Target, an EthD domain-containing protein from Trametes: MTSTVSPTSVARYRVSLLVTPKPGLSLEEFHRYWAEHHVPLFRSLPIVKKNLLKYEQFHVDDAATQTTLAAFTGNAPMPYGGVAIFEAETLEKILEIFKDEDYLRIAVPDEEKFVDRSGFQLLAGHYSTTFNIE

Starting nanobody (VHH), numbered sequentially along the chain: QVQLVESGGGLVQAGGSLRLSCAASGLDFDKYRMGWFRQAPGKEREFVAAILNWLMAEYADSVKGRFTISRDNSKNTQYLQMNSLKPEDTAVYYCAAGRRLRIVSEEDVDYWGQGTQVTVSS

A model of the two together, with the target as the first chain:
């Protein structure tokens, strides 16, 4: 059939969820809670252990973002404080996590403490590393 | 007291679209799961769609891809966007709220709206 995987990479499906801090939290408070309190809770979920190959967080650095924008385009920065990155064999395995009863019971109430639930953006796609520099 | 008030129903030709609204009052919109059910003439009330959490919604197979549920917490309102309507979608549509983790059957619902009629003509 058609191949969406190049010979130089292993096909893995990724969802990148762009999120903002809950109103009233500083970016530093948001990052600290997310990394130190939410991650252990999320990692403990059986569905997460079963379905995910990798979970990564990108923590936005506001100052570095502003400096970089001034050097490149001068556009206003996007409002996100971070990106949650989920990797699994299939998109379905990622989506199952967010329907899981343990996630709904345990993780969702914790997300309400630090995430602005009124908005997010999402990218779903395949991920590959094309080369590395030594 | 809790009230769920639907609006946006009406008569529409097959292939058309409608947007239903459900304004909620007297409940903590953040603690309740919200959804939609429908009841066609002579049939039992059936699940249509529900918001699972701030990221995801769940849909009955018969409406998946055509209907989209959403909510606006600032207005305590949920919406059901219904596209590509078929005569089989003709029913009274009910707003539903419950404290269950999921709302997929009548047993999960604590409060019902009065319902709004949707009629899809061929």
């Amino acid at each position: 059939m058609t191949s969406t995987v190049s010979p130089t990479s292993v096909a893995r499906y990724r969802v990148s969820l762009l999120v903002t801090p809950k109103p009233g939290l500083s970016l530093e408070e948001f990052h600290r809670y997310w990394a130190e309190h939410h991650v252990p809770l999320f990692r403990s979920l059986p569905i997460v252990k079963k379905n995910l190959l990798k979970y990564e967080q990108f923590h936005v650095d506001d100052a570095a973002t502003q400096t970089t924008l001034a050097a490149f385009t001068g556009n206003a920065p996007m409002p996100y404080g971070g990106v949650a990155i989920f990797e699994a064999e299939t998109l379905e395995k990622i989506l199952e996590i967010f329907k899981d009863e343990d996630y709904l019971r345990i993780a969702v109430p914790d997300e309400e403490k630090f995430v602005d639930r009124s908005g997010f953006q999402l990218l779903a796609g395949h991920y590959s590393t094309t080369f590395n520099i030594e | 007291q809790v009230q769920l008030v639907e609006s946006g129903g009406g008569l529409v030709q097959a292939g058309g679209s409608l947007r239903l609204s459900c304004a909620a009052s007297g409940l903590d919109f953040d603690k309740y799961r919200m959804g939609w059910f429908r009841q066609a003439p002579g049939k039992e009330r059936e699940f249509v769609a529900a918001i699972l959490n701030w990221l995801m919604a769940e849909y009955a197979d018969s409406v998946k891809g055509r209907f989209t549920i959403s909510r606006d917490n600032s207005k305590n309102t949920q919406y059901l966007q219904m596209n590509s309507l078929k005569p089989e979608d003709t029913a009274v549509y009910y707003c539903a709220a419950g404290r269950r983790l999921r709302i997929v059957s009548e047993e999960d619902v604590d409060y019902w709206g009065q319902g709004t009629q949707v009629t899809v003509s061929s």

All structures and binding effects described here were computed, and however plausible they look, none was measured.

## Design 1: R33K, L55I, R102K

In the starting nanobody, the first reference, R33 in CDR1 grazed target L104. L55 in CDR2 rested against target L17, F98 and F120, and R102 in CDR3 lay against L104. With all three mutated, predicted affinity was higher, and this design became the reference.

K33 made no lasting contact, I55 kept L17 and F98 but lost F120, and K102 added target E101 to its contact with L104. Lysine may sit well beside that glutamate, but the gain cannot be assigned to any one mutation.

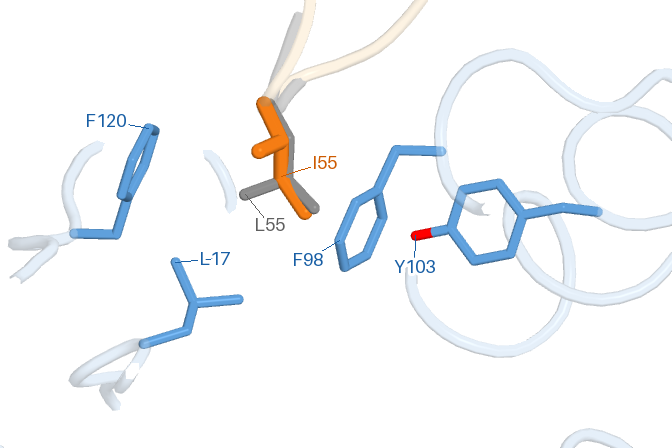
L55I beside target L17, F98, Y103 and F120, with the old side chain gray, the new one orange and target residues blue. The close-ups each come from a single predicted structure, whose polar contacts are dashed; a bond that most other predictions lack is treated as absent in the text.

## Design 2: D30Q, N53M, W54H

The reference's D30, in CDR1, had no regular partner. In CDR2, N53 hydrogen-bonded to the backbone of target F98 and touched L104 and V108, while W54 contacted V19, V115, R117 and F120 and hydrogen-bonded to E111.

Predicted affinity was much lower, and the complex could not be modelled reliably. Histidine covers less surface than tryptophan, and methionine is longer and less polar than asparagine, so either could have disturbed the fit.

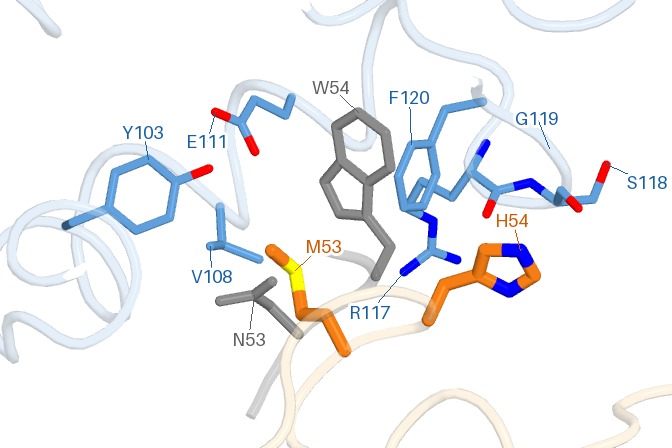
W54H and N53M, overlaid on the reference pose, near target Y103, V108, E111, R117 and F120.

## Design 3: I55L, L101V, K102R

Two reversions accompanied a shorter side chain at CDR3 position 101. In the reference, I55 touched target L17 and F98, L101 lay along R105, and K102 met E101 and L104.

The combination had lower predicted affinity and no dependable pose. Valine may have fallen short of R105, although undoing two of the earlier mutations could also account for the loss.

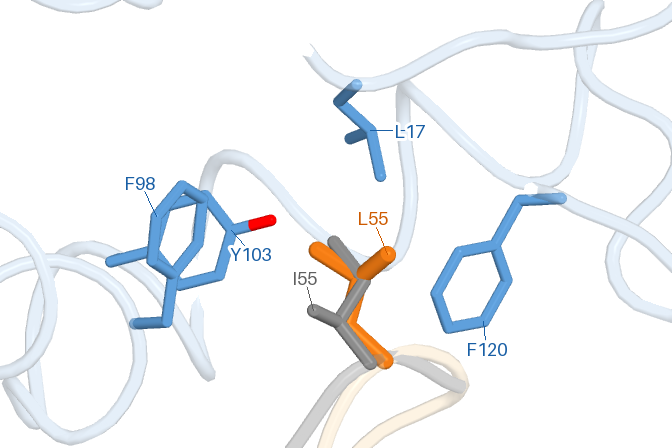
I55L among target L17, F98, Y103 and F120.

## Design 4: L52W

Binder L52, in CDR2, leaned on K99 in a target helix. Replacing it with tryptophan left predicted affinity far lower.

No trustworthy pose emerged to show why. Leucine can lie neatly against the hydrocarbon part of a lysine, and the large, rigid indole probably needed more room than this spot offered.

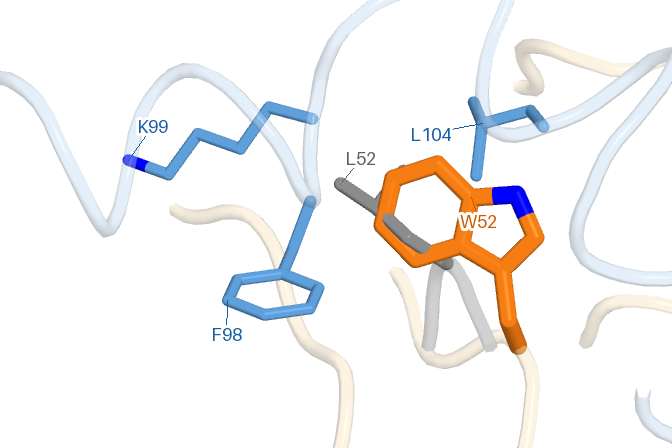
L52W, superimposed on the reference pose, beside target F98, K99 and L104.

## Design 5: D30E

Binder D30 had formed a salt bridge with target R117 in the starting design, but had no stable contact in the reference. Lengthening it to glutamate left predicted affinity essentially unchanged, and the mutation was not kept.

E30 did form a salt bridge with R117, which sits in a target loop. Such a pair may repay little more than the cost of shedding water and immobilizing two flexible side chains.

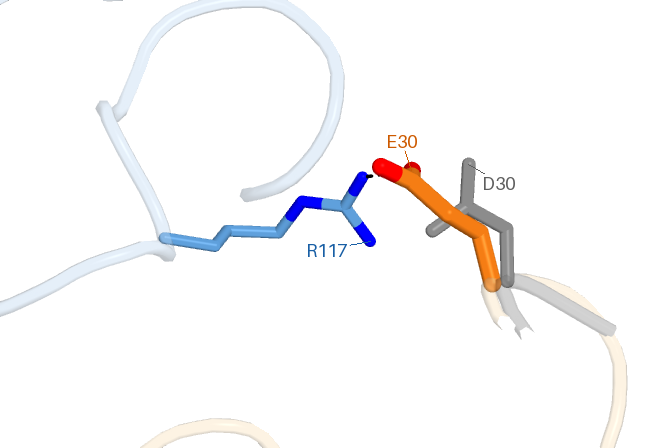
D30E and target R117.

## Design 6: D30P, I55L, L101Y

These mutations replaced the unpartnered D30, the I55 that touched target L17 and F98, and the L101 that lay against R105. Predicted affinity fell a long way.

The nanobody's placement was too uncertain to read contacts from. Proline could have distorted CDR1, or tyrosine could have been too bulky beside R105, but their effects cannot be separated from each other or from I55L.

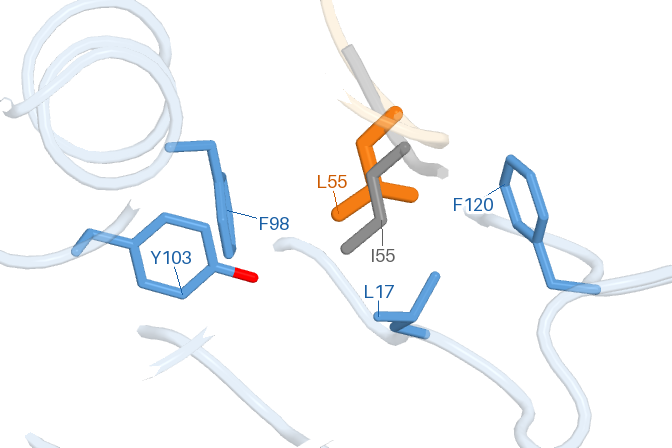
I55L with target L17, F98, Y103 and F120.

## Design 7: I55V

Binder I55 sat against the nonpolar pair of target L17, in a strand, and F98, in a helix. Valine, with the same branching and one carbon fewer, gave lower predicted affinity.

No reliable pose was found. The shorter side chain plausibly left part of this hydrophobic patch uncovered.

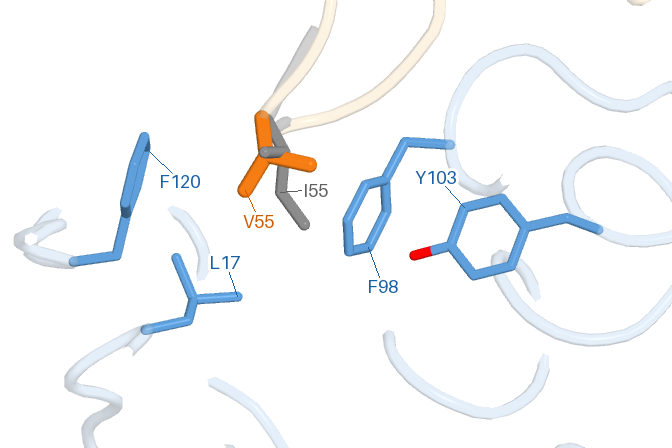
I55V next to target L17, F98, Y103 and F120.

## Design 8: L52W, W54R, L101Q

Three hydrophobic binder residues changed together: L52 beside target K99, L101 beside R105, and W54, which touched V19, V115, R117 and F120 and hydrogen-bonded to E111. The result was a much lower predicted affinity, with no settled pose.

L52W had caused a large drop by itself, so the other mutations cannot be judged here. In principle, arginine at 54 could pair with E111, but it would also bring positive charge toward R117 and nonpolar side chains.

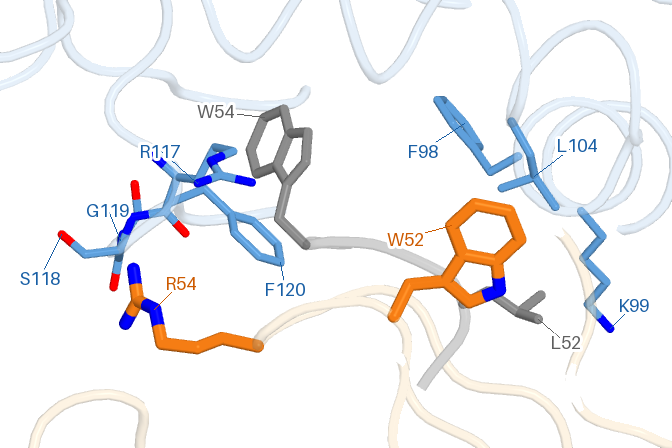
W54R and L52W, placed on the reference pose, with target F98, K99, L104, R117 and F120.

## Design 9: D30E, L52P, I55L

In the reference, D30 was free of steady contacts, L52 touched target K99, and I55 touched L17 and F98. Predicted affinity was far lower for the triple mutant, whose binding geometry remained unresolved.

D30E had been neutral alone, which points toward the CDR2 mutations. Proline restricts the backbone and might have reshaped that loop, though I55L may have contributed.

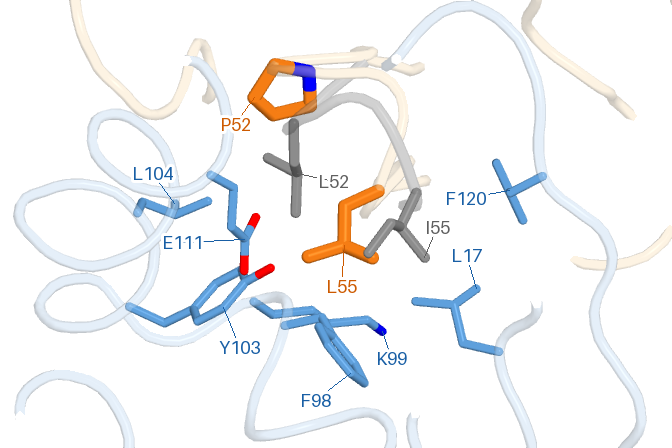
I55L and L52P, overlaid on the reference pose, near target L17, F98, K99, L104 and F120.

## Design 10: E58T

Binder E58, in CDR2, only brushed target K99. Threonine in its place lowered predicted affinity.

T58 had no consistent contact with the target. Opposite charges attract even without close packing, so the glutamate may have helped more than its slight contact suggested.

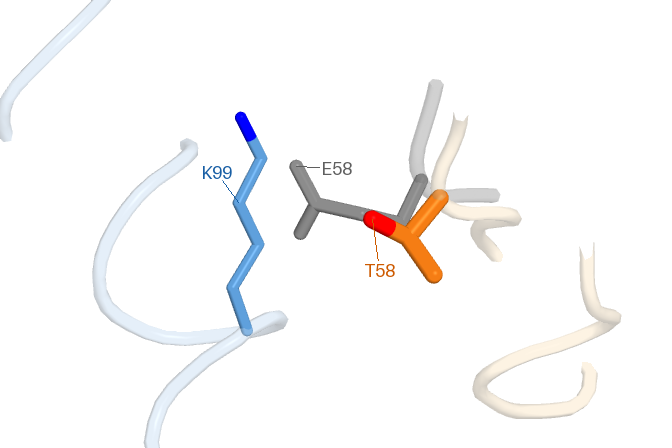
E58T and target K99.

## Design 11: L101D

Binder L101 lay against R105 on a target helix, and aspartate put a negative charge in its place. Predicted affinity went down.

D101 made only glancing contact with R105 and formed no salt bridge. Leucine had probably been using the arginine's hydrocarbon stem, which a short, charged side chain covers poorly. The nearby target E101 may also have repelled the aspartate.

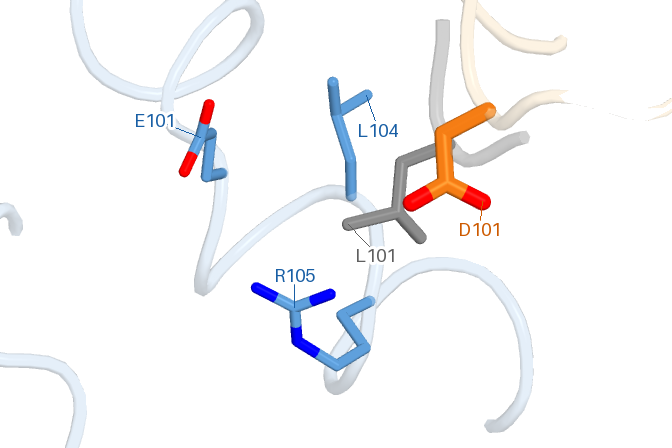
L101D facing target E101, L104 and R105.

## Design 12: N53L

Binder N53 touched target L104 and V108 while hydrogen-bonding to the F98 backbone. With leucine here, predicted affinity was much lower.

The model offered no credible pose. Although L104 and V108 are hydrophobic, the space beside them may be too tight for leucine, which is somewhat bulkier than asparagine and has no polar group for the nearby backbone.

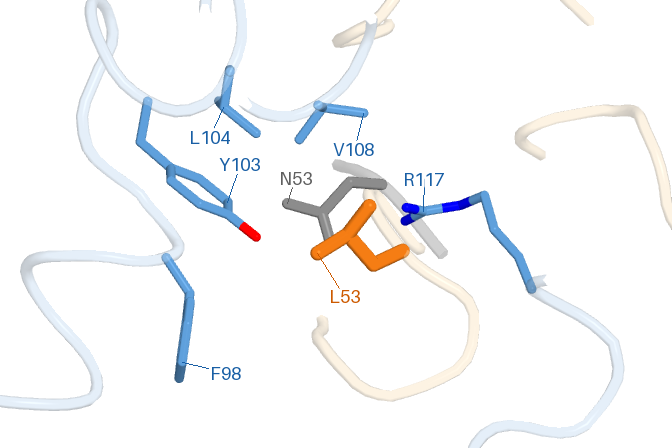
N53L among target F98, Y103, L104, V108 and R117.

## Design 13: W54Y

Binder W54 spanned target V19, V115, R117 and F120, and hydrogen-bonded to E111. Exchanging it for tyrosine brought a steep fall in predicted affinity and left the pose undetermined.

Tyrosine is also aromatic and can donate a hydrogen bond, but its ring is smaller and its donor lies elsewhere. It probably could not cover the same surface and reach E111 at once.

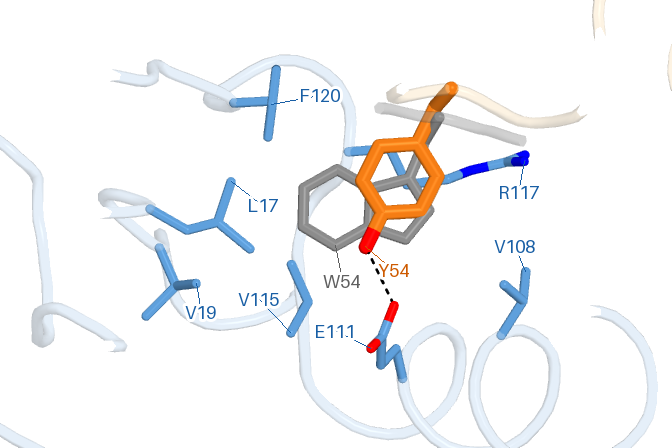
W54Y with target L17, V19, V108, E111, V115, R117 and F120.

## Design 14: L101K

This mutation put a positive charge where binder L101 had contacted target R105. Predicted affinity was far lower, and no convincing complex was obtained.

Repulsion from R105 may explain why lysine fared worse than aspartate. Since both charges were unfavorable, the shared cause was probably the loss of leucine's nonpolar packing.

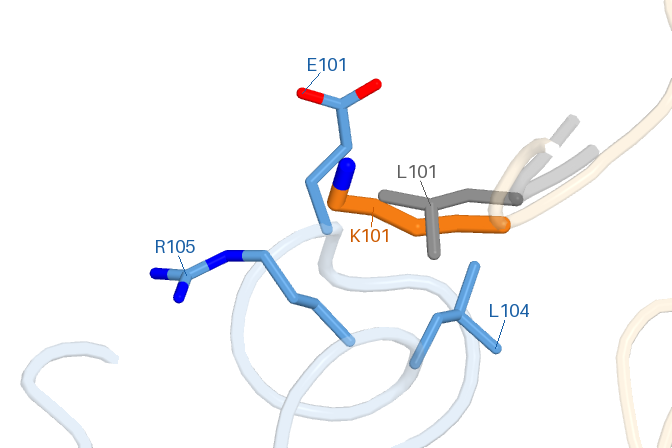
L101K facing target E101, L104 and R105.

## Design 15: L52N, N53D, K102F

Binder L52 had touched target K99, and K102 had touched E101 and L104. N53 had contacted L104 and V108 and hydrogen-bonded to the F98 backbone. Together, the replacements sharply lowered predicted affinity.

Without a reliable pose, the cause stayed open. Asparagine at 52 offered less nonpolar surface, aspartate at 53 put a charge among hydrophobic residues, and phenylalanine at 102 removed a positive charge near E101.

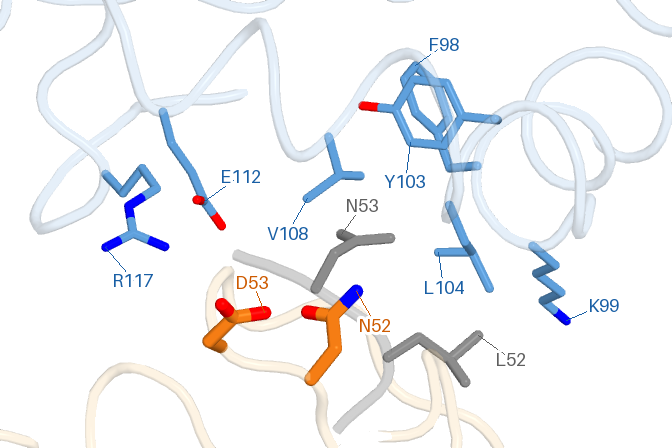
N53D and L52N, superimposed on the reference pose, near target F98, K99, L104 and V108.

## Design 16: N53S

Serine shortened binder N53, which had bonded to the backbone of target F98 and touched L104 and V108. Predicted affinity was much higher, and this design became the reference.

S53 touched only V108, while the neighboring binder L52 gained contact with L104. The side-chain hydrogen bond to F98 was therefore dispensable in the model. A small residue probably let CDR2 settle more closely against the target, which also fits the losses in designs carrying leucine, methionine or aspartate here.

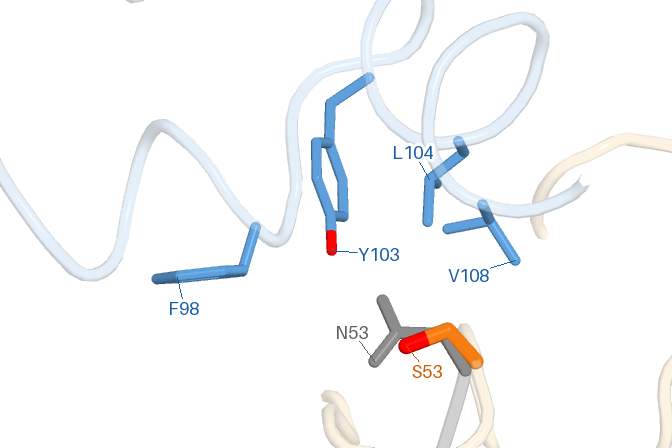
N53S beside target F98, Y103, L104 and V108.

## The final design

Design 16 was the best overall, carrying R33K, N53S, L55I and R102K: QVQLVESGGGLVQAGGSLRLSCAASGLDFDKYKMGWFRQAPGKEREFVAAILSWIMAEYADSVKGRFTISRDNSKNTQYLQMNSLKPEDTAVYYCAAGRRLKIVSEEDVDYWGQGTQVTVSS

Its predicted affinity was much higher than that of the starting nanobody, and its interface was modelled with moderate confidence.

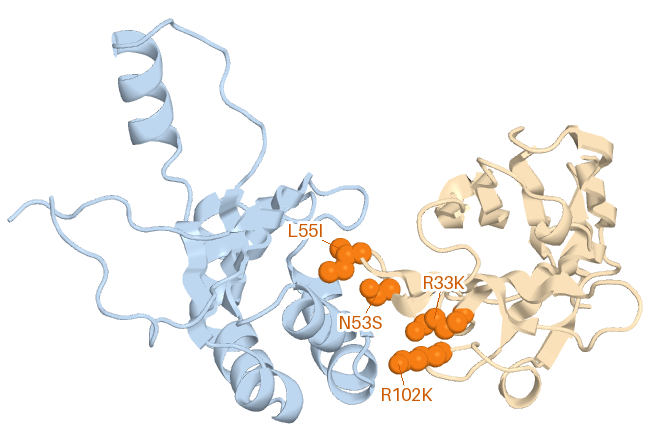
The final complex, with the target pale blue, the binder pale orange and side chains that differ from the start as orange spheres.

## What the predictions favor

CDR2 carried most of the modelled interface. The predictions favor tryptophan at binder position 54, where it covered target V115, R117 and F120 and hydrogen-bonded to E111. Position 53 did best with a small serine against V108. Around these sat medium-sized hydrophobic residues: L52 on target K99 and L104, I55 on F98 and F120, and the never-mutated M56 on L95, F98 and K99.

Binder E58 appears worth keeping, as it formed a salt bridge with target K99 in the final model, where framework K64 also brought a like charge close to that lysine. In CDR3, the predictions favor leucine at 101, against target E101 and R105. K102 touched L104 and hydrogen-bonded to the K99 backbone, though its benefit, like that of K33, was never isolated.

The predictions argue against tryptophan at 52, leucine at 53, tyrosine at 54, valine at 55, threonine at 58 and either charge at 101. A salt bridge from position 30 to target R117 brought no predicted gain. Overall, they favor closely fitted nonpolar side chains, even against charged target residues, with a small residue at 53.